Client: The target is the Clp protease adaptor ClpS from Rhizobium: MAENDVVLAPRVKTTPKVEKPKLYKVLLFNDDYTPREFVVMVLKYVFRADGSSAEKIMLTAHMKGSSVVAVYTKDIAETKVKEAMDLAKEAGFPLMFTAEPEE

My starting binder is a nanobody: QVQLQESGGGLVQAGGSLRLSCAGSGRTSSIVYTAWFRQAPGKEREFVSSIDIDTGNTVYRDSVKGRFTIARDNAANAVYLQMNSLKPEDTAVYYCAALLSERARLYWGQGTQVTVSS

How does it sit on the target?

Consultant: All the structures and binding outcomes here are computed rather than measured. Numbering runs sequentially along each chain, without an antibody scheme.

The nanobody covers a mostly helical surface. In CDR1, its Val32 rests against target Tyr45 and its Tyr33 against target Met41. In CDR2, Asp52 touches target Met41 and forms a salt bridge with Lys44, though it lies near the target's similarly charged Glu37. Binder Asp54 hydrogen-bonds to target Tyr45, and binder Val59 meets Glu37.

In CDR3, Leu99 lies against target Tyr45, Ala104 against target Glu83, and Leu106 against target Leu87 and Ala91. The framework takes part too: Phe37 touches target Ala91, Phe47 touches target Pro35 and Phe93, and Trp108 hydrogen-bonds to target Glu90. Each variant is compared with the parent sequence, meaning the best design so far.

Client: If you tried leucine 99 to methionine in the binder, what would you anticipate?

Consultant: Essentially no change in predicted binding, so Leu99 stays. The longer, flexible methionine keeps target Tyr45 and also reaches Met41 and Leu87, but touching more residues brings no evident benefit.

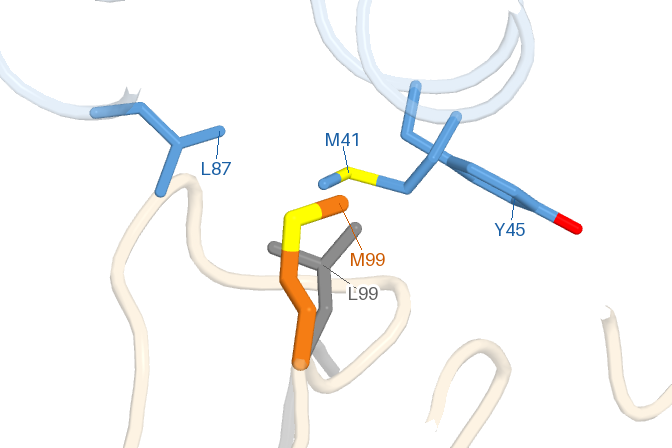
Leucine 99 to methionine, with the old side chain gray, the new one orange, and target Met41, Tyr45 and Leu87 blue. The close-ups each come from a single predicted structure, whose polar contacts are dashed; a bond that most other predictions lack is treated as absent in the text.

Client: Would tyrosine 33 to methionine, aspartate 52 to serine, aspartate 54 to arginine and leucine 106 to arginine together strengthen the grip?

Consultant: No, the predicted grip is far weaker, and the variant has no reliable placement on the target. It removes the acid paired with target Lys44 and puts a charge where leucine met target Leu87 and Ala91. Either could hurt, but the four mutations can't be separated.

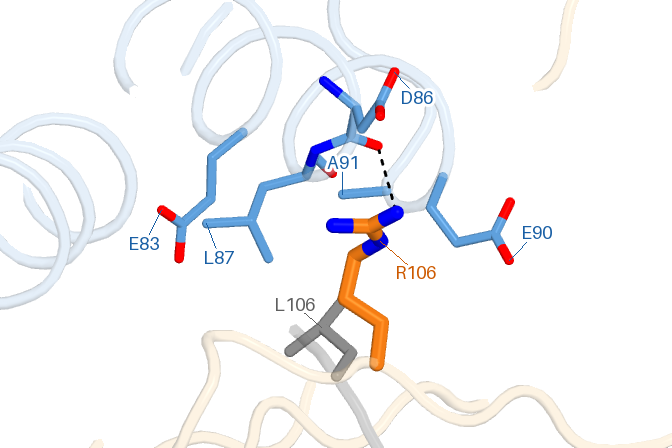
Leucine 106 to arginine, near target Glu83, Asp86, Leu87, Glu90 and Ala91.

Client: Does a variant with valine 32 to threonine, aspartate 54 to arginine, leucine 99 to valine and arginine 105 to lysine bind more tightly than the parent sequence?

Consultant: No, it is predicted to bind far less tightly. Binder Val32, Asp54 and Leu99 all contact target Tyr45 in the parent sequence, so changing them together may undo that patch. The new contacts are too uncertain to describe.

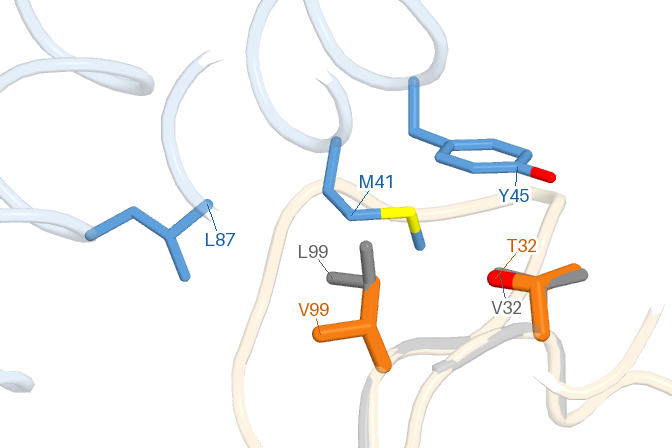
Leucine 99 to valine and valine 32 to threonine, laid onto the earlier pose beside target Met41, Tyr45 and Leu87.

Client: Is it bad news to combine valine 32 to arginine, asparagine 57 to serine, leucine 99 to isoleucine and serine 101 to threonine?

Consultant: Yes, very bad news for predicted binding, so the starting design remains the parent sequence. No dependable complex emerges. Binder Asn57 and Ser101 only graze the target, whereas Val32 and Leu99 lean on its Tyr45. A long, charged arginine may fit poorly in the small valine's place, though nothing here isolates it.

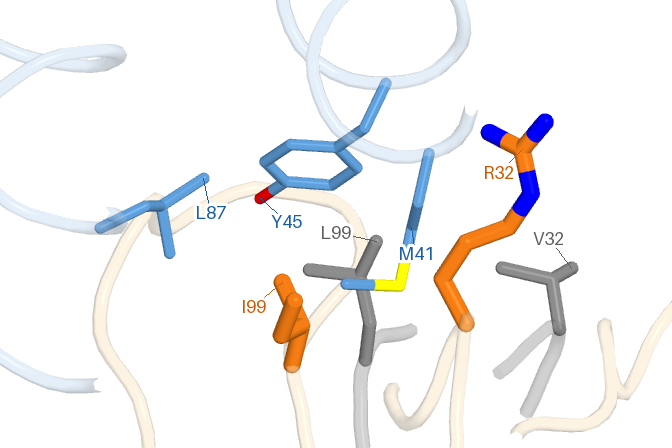
Leucine 99 to isoleucine and valine 32 to arginine, with target Met41, Tyr45 and Leu87.

Client: If we swap in leucine 106 to tryptophan, does the binder hold on any differently?

Consultant: Yes, it is predicted to hold on better, and this becomes the parent sequence. Leucine touches target Leu87 and Ala91, while tryptophan spans Phe38, Leu87 and Glu90 and hydrogen-bonds to the Leu87 backbone. Its broad ring and NH donor probably suit this helical surface. Elsewhere, binder Val59 replaces Phe47 against target Pro35, and binder Trp108 loses its hydrogen bond to Glu90.

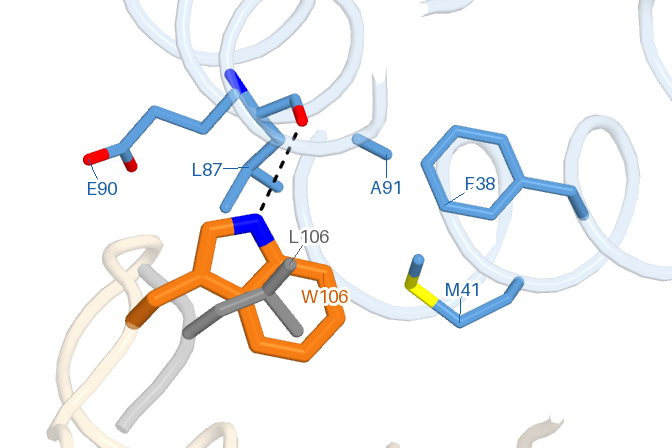
Leucine 106 to tryptophan, among target Phe38, Met41, Leu87, Glu90 and Ala91.

Client: What is the expected affinity change for tryptophan 106 to isoleucine?

Consultant: A large predicted decrease, with no trustworthy binding position. Isoleucine can't donate the hydrogen bond to target Leu87, and its compact, branched shape probably can't stretch from target Phe38 to Glu90.

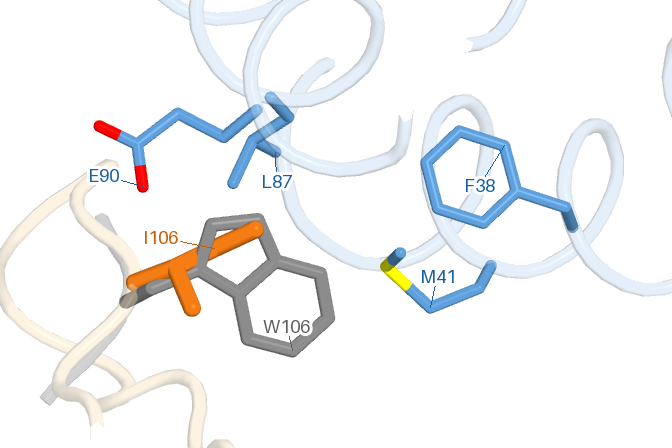
Tryptophan 106 to isoleucine, with target Phe38, Met41, Leu87 and Glu90.

Client: What outcome would you anticipate from asparagine 57 to serine?

Consultant: Essentially no change in computed binding, so Asn57 stays. Asparagine has no lasting contact, while serine hydrogen-bonds to target Glu37. Such a bond may do little more than replace one with water.

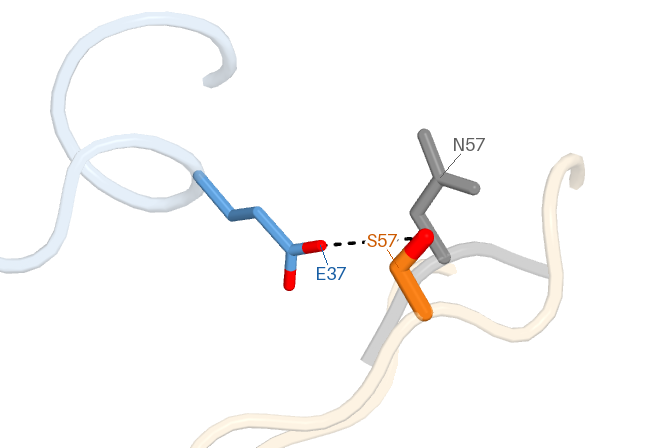
Asparagine 57 to serine, beside target Glu37.

Client: Would arginine 105 to leucine strengthen the binder's grip?

Consultant: No, it greatly weakens the predicted grip. Arginine only brushes target Leu87, and the leucine variant can't be placed with confidence, so the contacts don't explain the loss.

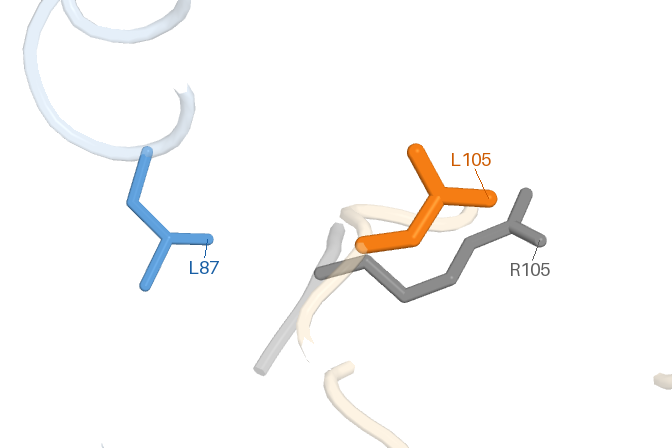
Arginine 105 to leucine, beside target Leu87.

Client: Does combining threonine 55 to serine, threonine 58 to isoleucine, leucine 99 to isoleucine and alanine 104 to valine give tighter binding?

Consultant: Yes, predicted binding is tighter, and all four mutations enter the parent sequence. Position 104 trades target Glu83 for Tyr45, Val46 and Leu87, nonpolar company that should suit valine. At 99, leucine by now touches target Met41, Tyr45 and Leu87, and isoleucine keeps Met41 and Leu87.

Positions 55 and 58 still only skim target Lys44 and Glu37, respectively, while binder Asp54 gains a salt bridge to Lys44. Better hydrophobic fit in CDR3 is plausible, but the credit belongs to the set.

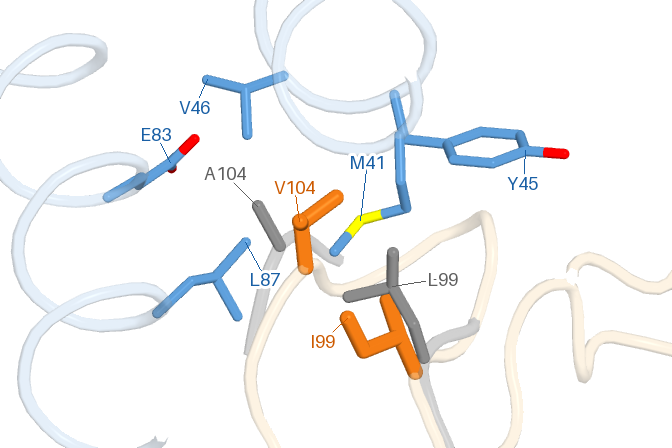
Alanine 104 to valine and leucine 99 to isoleucine, with target Met41, Tyr45, Val46, Glu83 and Leu87.

Client: Is tyrosine 33 to tryptophan bad news for binding?

Consultant: Yes, predicted binding is worse, so Tyr33 stays. Both rings lie against target Phe38 and Met41, and binder Trp108 even regains its hydrogen bond to Glu90. The larger ring finds no new partner, but the contacts give no clear reason for the decline.

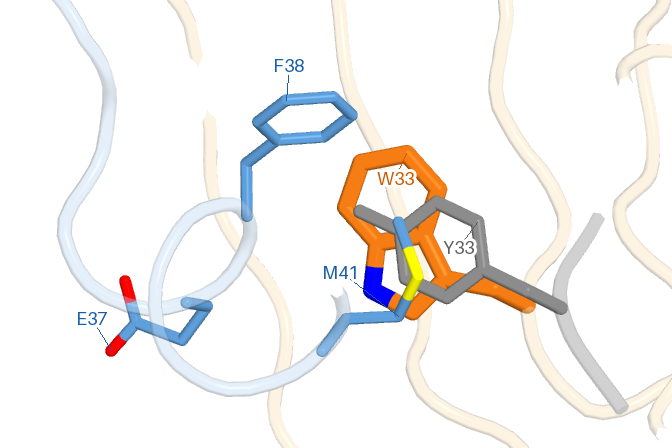
Tyrosine 33 to tryptophan, near target Glu37, Phe38 and Met41.

Client: With tyrosine 33 to tryptophan, aspartate 52 to arginine, isoleucine 58 to valine and isoleucine 99 to threonine, does the binder hold on differently?

Consultant: Yes, its predicted hold is far poorer, and its placement becomes uncertain. Binder Asp52 pairs with target Lys44 and hydrogen-bonds to Tyr45, and arginine would set a positive charge near that lysine. Threonine would bring a polar group to target Met41 and Leu87. Both may add to the cost of Trp33, which is unfavorable alone.

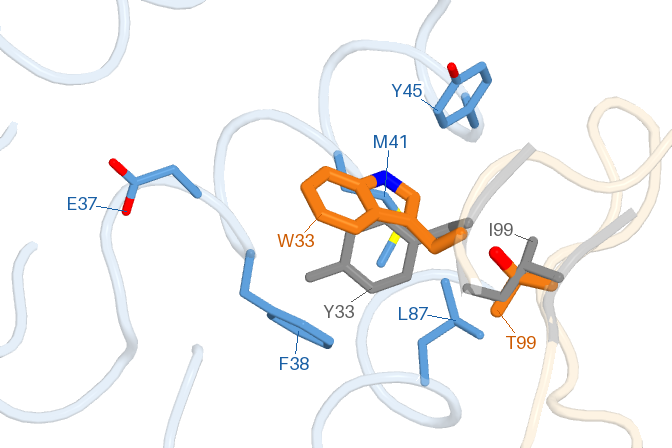
Tyrosine 33 to tryptophan and isoleucine 99 to threonine, laid onto the earlier pose with target Glu37, Phe38, Met41, Tyr45 and Leu87.

Client: What affinity change is expected for valine 59 to tyrosine?

Consultant: A predicted increase, so Tyr59 joins the parent sequence. It touches the same target residues as valine, Pro35 and Glu37, but may cover them better, since aromatic rings often sit well against proline. There are gains nearby too: binder Phe47 meets target Phe38, binder Asp52 rests against Tyr45, and binder Trp108 hydrogen-bonds to Glu90 again.

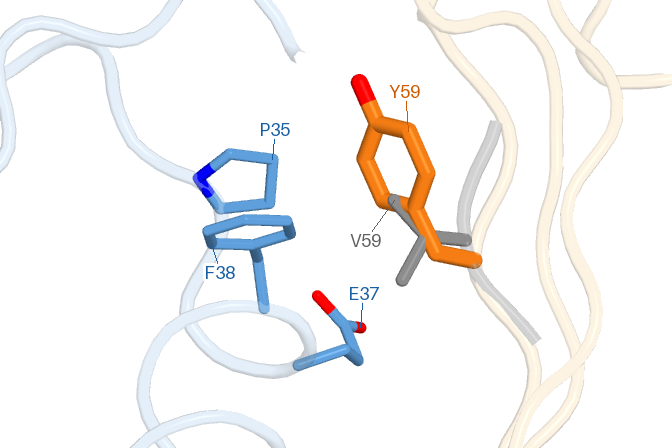
Valine 59 to tyrosine, with target Pro35, Glu37 and Phe38.

Client: If you tried isoleucine 58 to serine, what would you anticipate?

Consultant: Essentially no predicted change, so Ile58 stays. Its faint contact with target Glu37 disappears. Binder Asp52 loses its salt bridge and hydrogen bond, while binder Tyr33 picks up target Glu37 and Phe38, and binder Phe47 shifts from Phe38 to Pro35. These changes may offset one another.

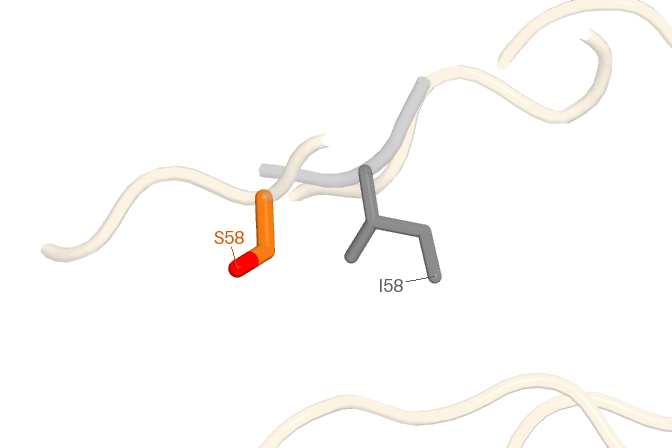
Isoleucine 58 to serine, with no target residue close enough to be drawn.

Client: Would arginine 105 to tyrosine strengthen the grip?

Consultant: No, the modelled grip weakens. Either side chain only grazes target Leu87, but the neighboring binder Val104 loses contact with target Tyr45. Since leucine also fares badly here, arginine may help indirectly, perhaps through its charge or by supporting the shape of CDR3.

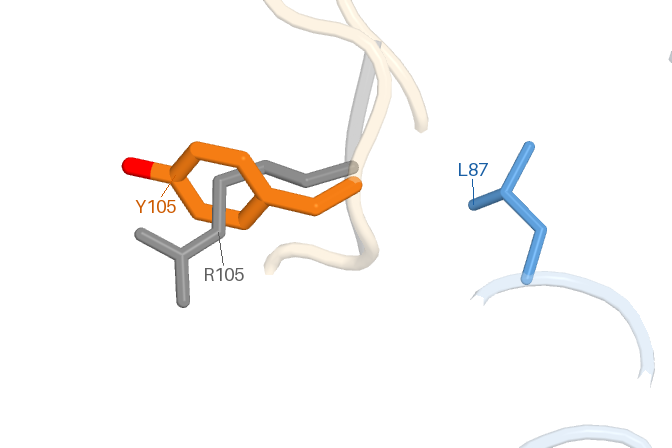
Arginine 105 to tyrosine, beside target Leu87.

Client: Does the tyrosine 33 to glycine variant bind more tightly than the parent sequence?

Consultant: No, far less tightly in the prediction. Glycine has no side chain to cover target Met41. Binder Trp106 also loses target Phe38, and binder Trp108 its bond to Glu90. New contacts from binder Phe47 to Ala91 and binder Val104 to Leu87 don't compensate. With tryptophan also worse, tyrosine appears well sized for this spot.

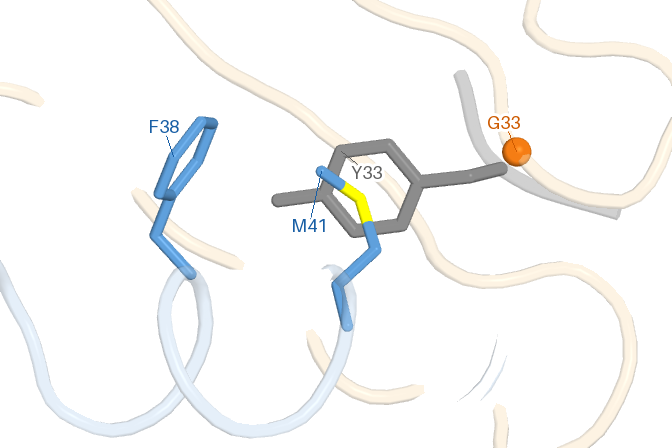
Tyrosine 33 to glycine, near target Phe38 and Met41.

Client: Is isoleucine 99 to arginine bad news?

Consultant: Yes, predicted binding is far worse, with no convincing arrangement of the complex. Isoleucine nestles against target Met41 and Leu87. Arginine would probably crowd that nonpolar patch and bury a charge without a partner.

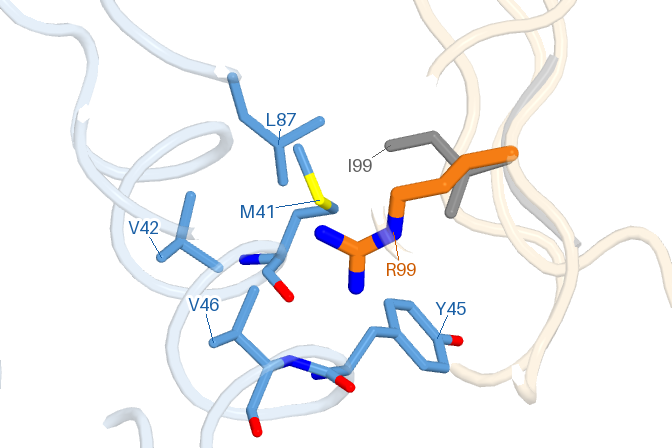
Isoleucine 99 to arginine, laid onto the earlier pose among target Met41, Val42, Tyr45, Val46 and Leu87.

Client: If we swap in tryptophan 106 to leucine, does the hold change?

Consultant: Yes, the predicted hold loosens, so Trp106 stays. Leucine touches target Leu87, Glu90 and Ala91, but gives up Phe38, Met41 and the backbone hydrogen bond. Binder Phe47 recovers target Pro35, evidently not enough. Tryptophan's advantage thus persists with the other mutations in place.

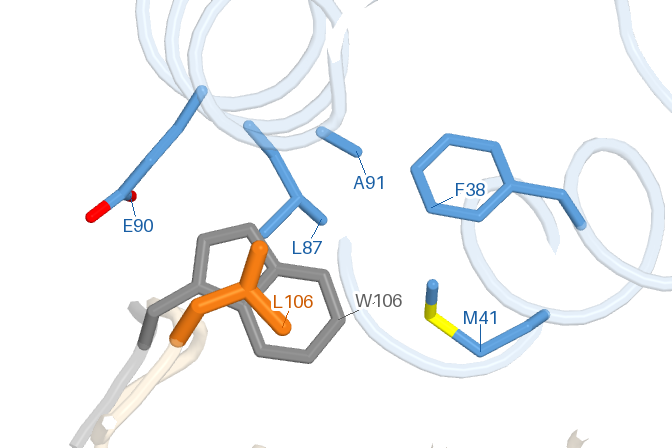
Tryptophan 106 to leucine, with target Phe38, Met41, Leu87, Glu90 and Ala91.

Client: What is the expected affinity change for serine 101 to threonine?

Consultant: None to speak of is predicted, so Ser101 stays. Threonine keeps the backbone hydrogen bond to target Arg48 and adds another bond to it, while binder Val104 gains target Leu87. As at position 57, competition with water may cancel the extra bond's value.

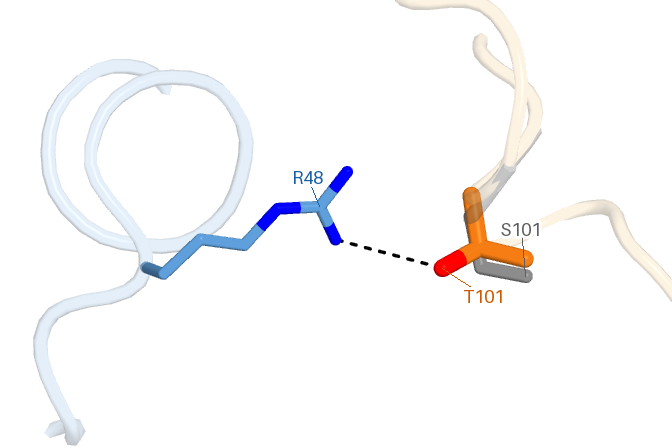
Serine 101 to threonine, beside target Arg48.

Client: Which design comes out best overall?

Consultant: This one: QVQLQESGGGLVQAGGSLRLSCAGSGRTSSIVYTAWFRQAPGKEREFVSSIDIDSGNIYYRDSVKGRFTIARDNAANAVYLQMNSLKPEDTAVYYCAAILSERVRWYWGQGTQVTVSS

It carries threonine 55 to serine, threonine 58 to isoleucine, valine 59 to tyrosine, leucine 99 to isoleucine, alanine 104 to valine and leucine 106 to tryptophan. It is predicted to bind far better than the starting design, with a confidently modelled interface.

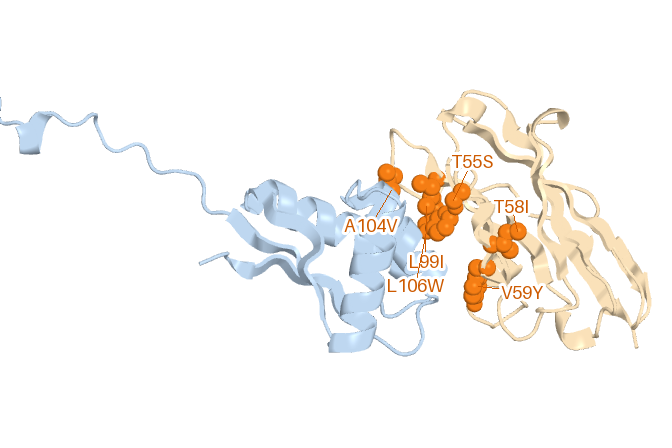
The whole final complex, with the target pale blue, the binder pale orange and the side chains that differ from the start as orange spheres.

Client: So what does this target want from a binder?

Consultant: The predictions favor well-fitted nonpolar cover for target Phe38, Met41, Tyr45 and Leu87. In the binder, that means tryptophan at 106, with its hydrogen bond to the target backbone, and tyrosine at 33 against Met41. Isoleucine at 99 and valine at 104 suit the same patch, though their benefit appears only within a group of mutations. Tyrosine at 59 covers target Pro35 and Glu37, while binder Val32 and the framework's Phe37, Phe47 and Trp108 complete the surface.

The favored design also keeps aspartates at 52 and 54 facing target Lys44, although neither is changed alone, and arginine at 105 despite its scant contact. The predictions argue against arginine at 99, glycine or tryptophan at 33, smaller aliphatic side chains at 106, and leucine or tyrosine at 105. Arginine at 32, 52, 54 or 106 is suspect, but only from combined variants. Extra hydrogen bonds at 57 and 101 bring no clear predicted gain, so the fit of the aromatic and aliphatic side chains deserves attention first.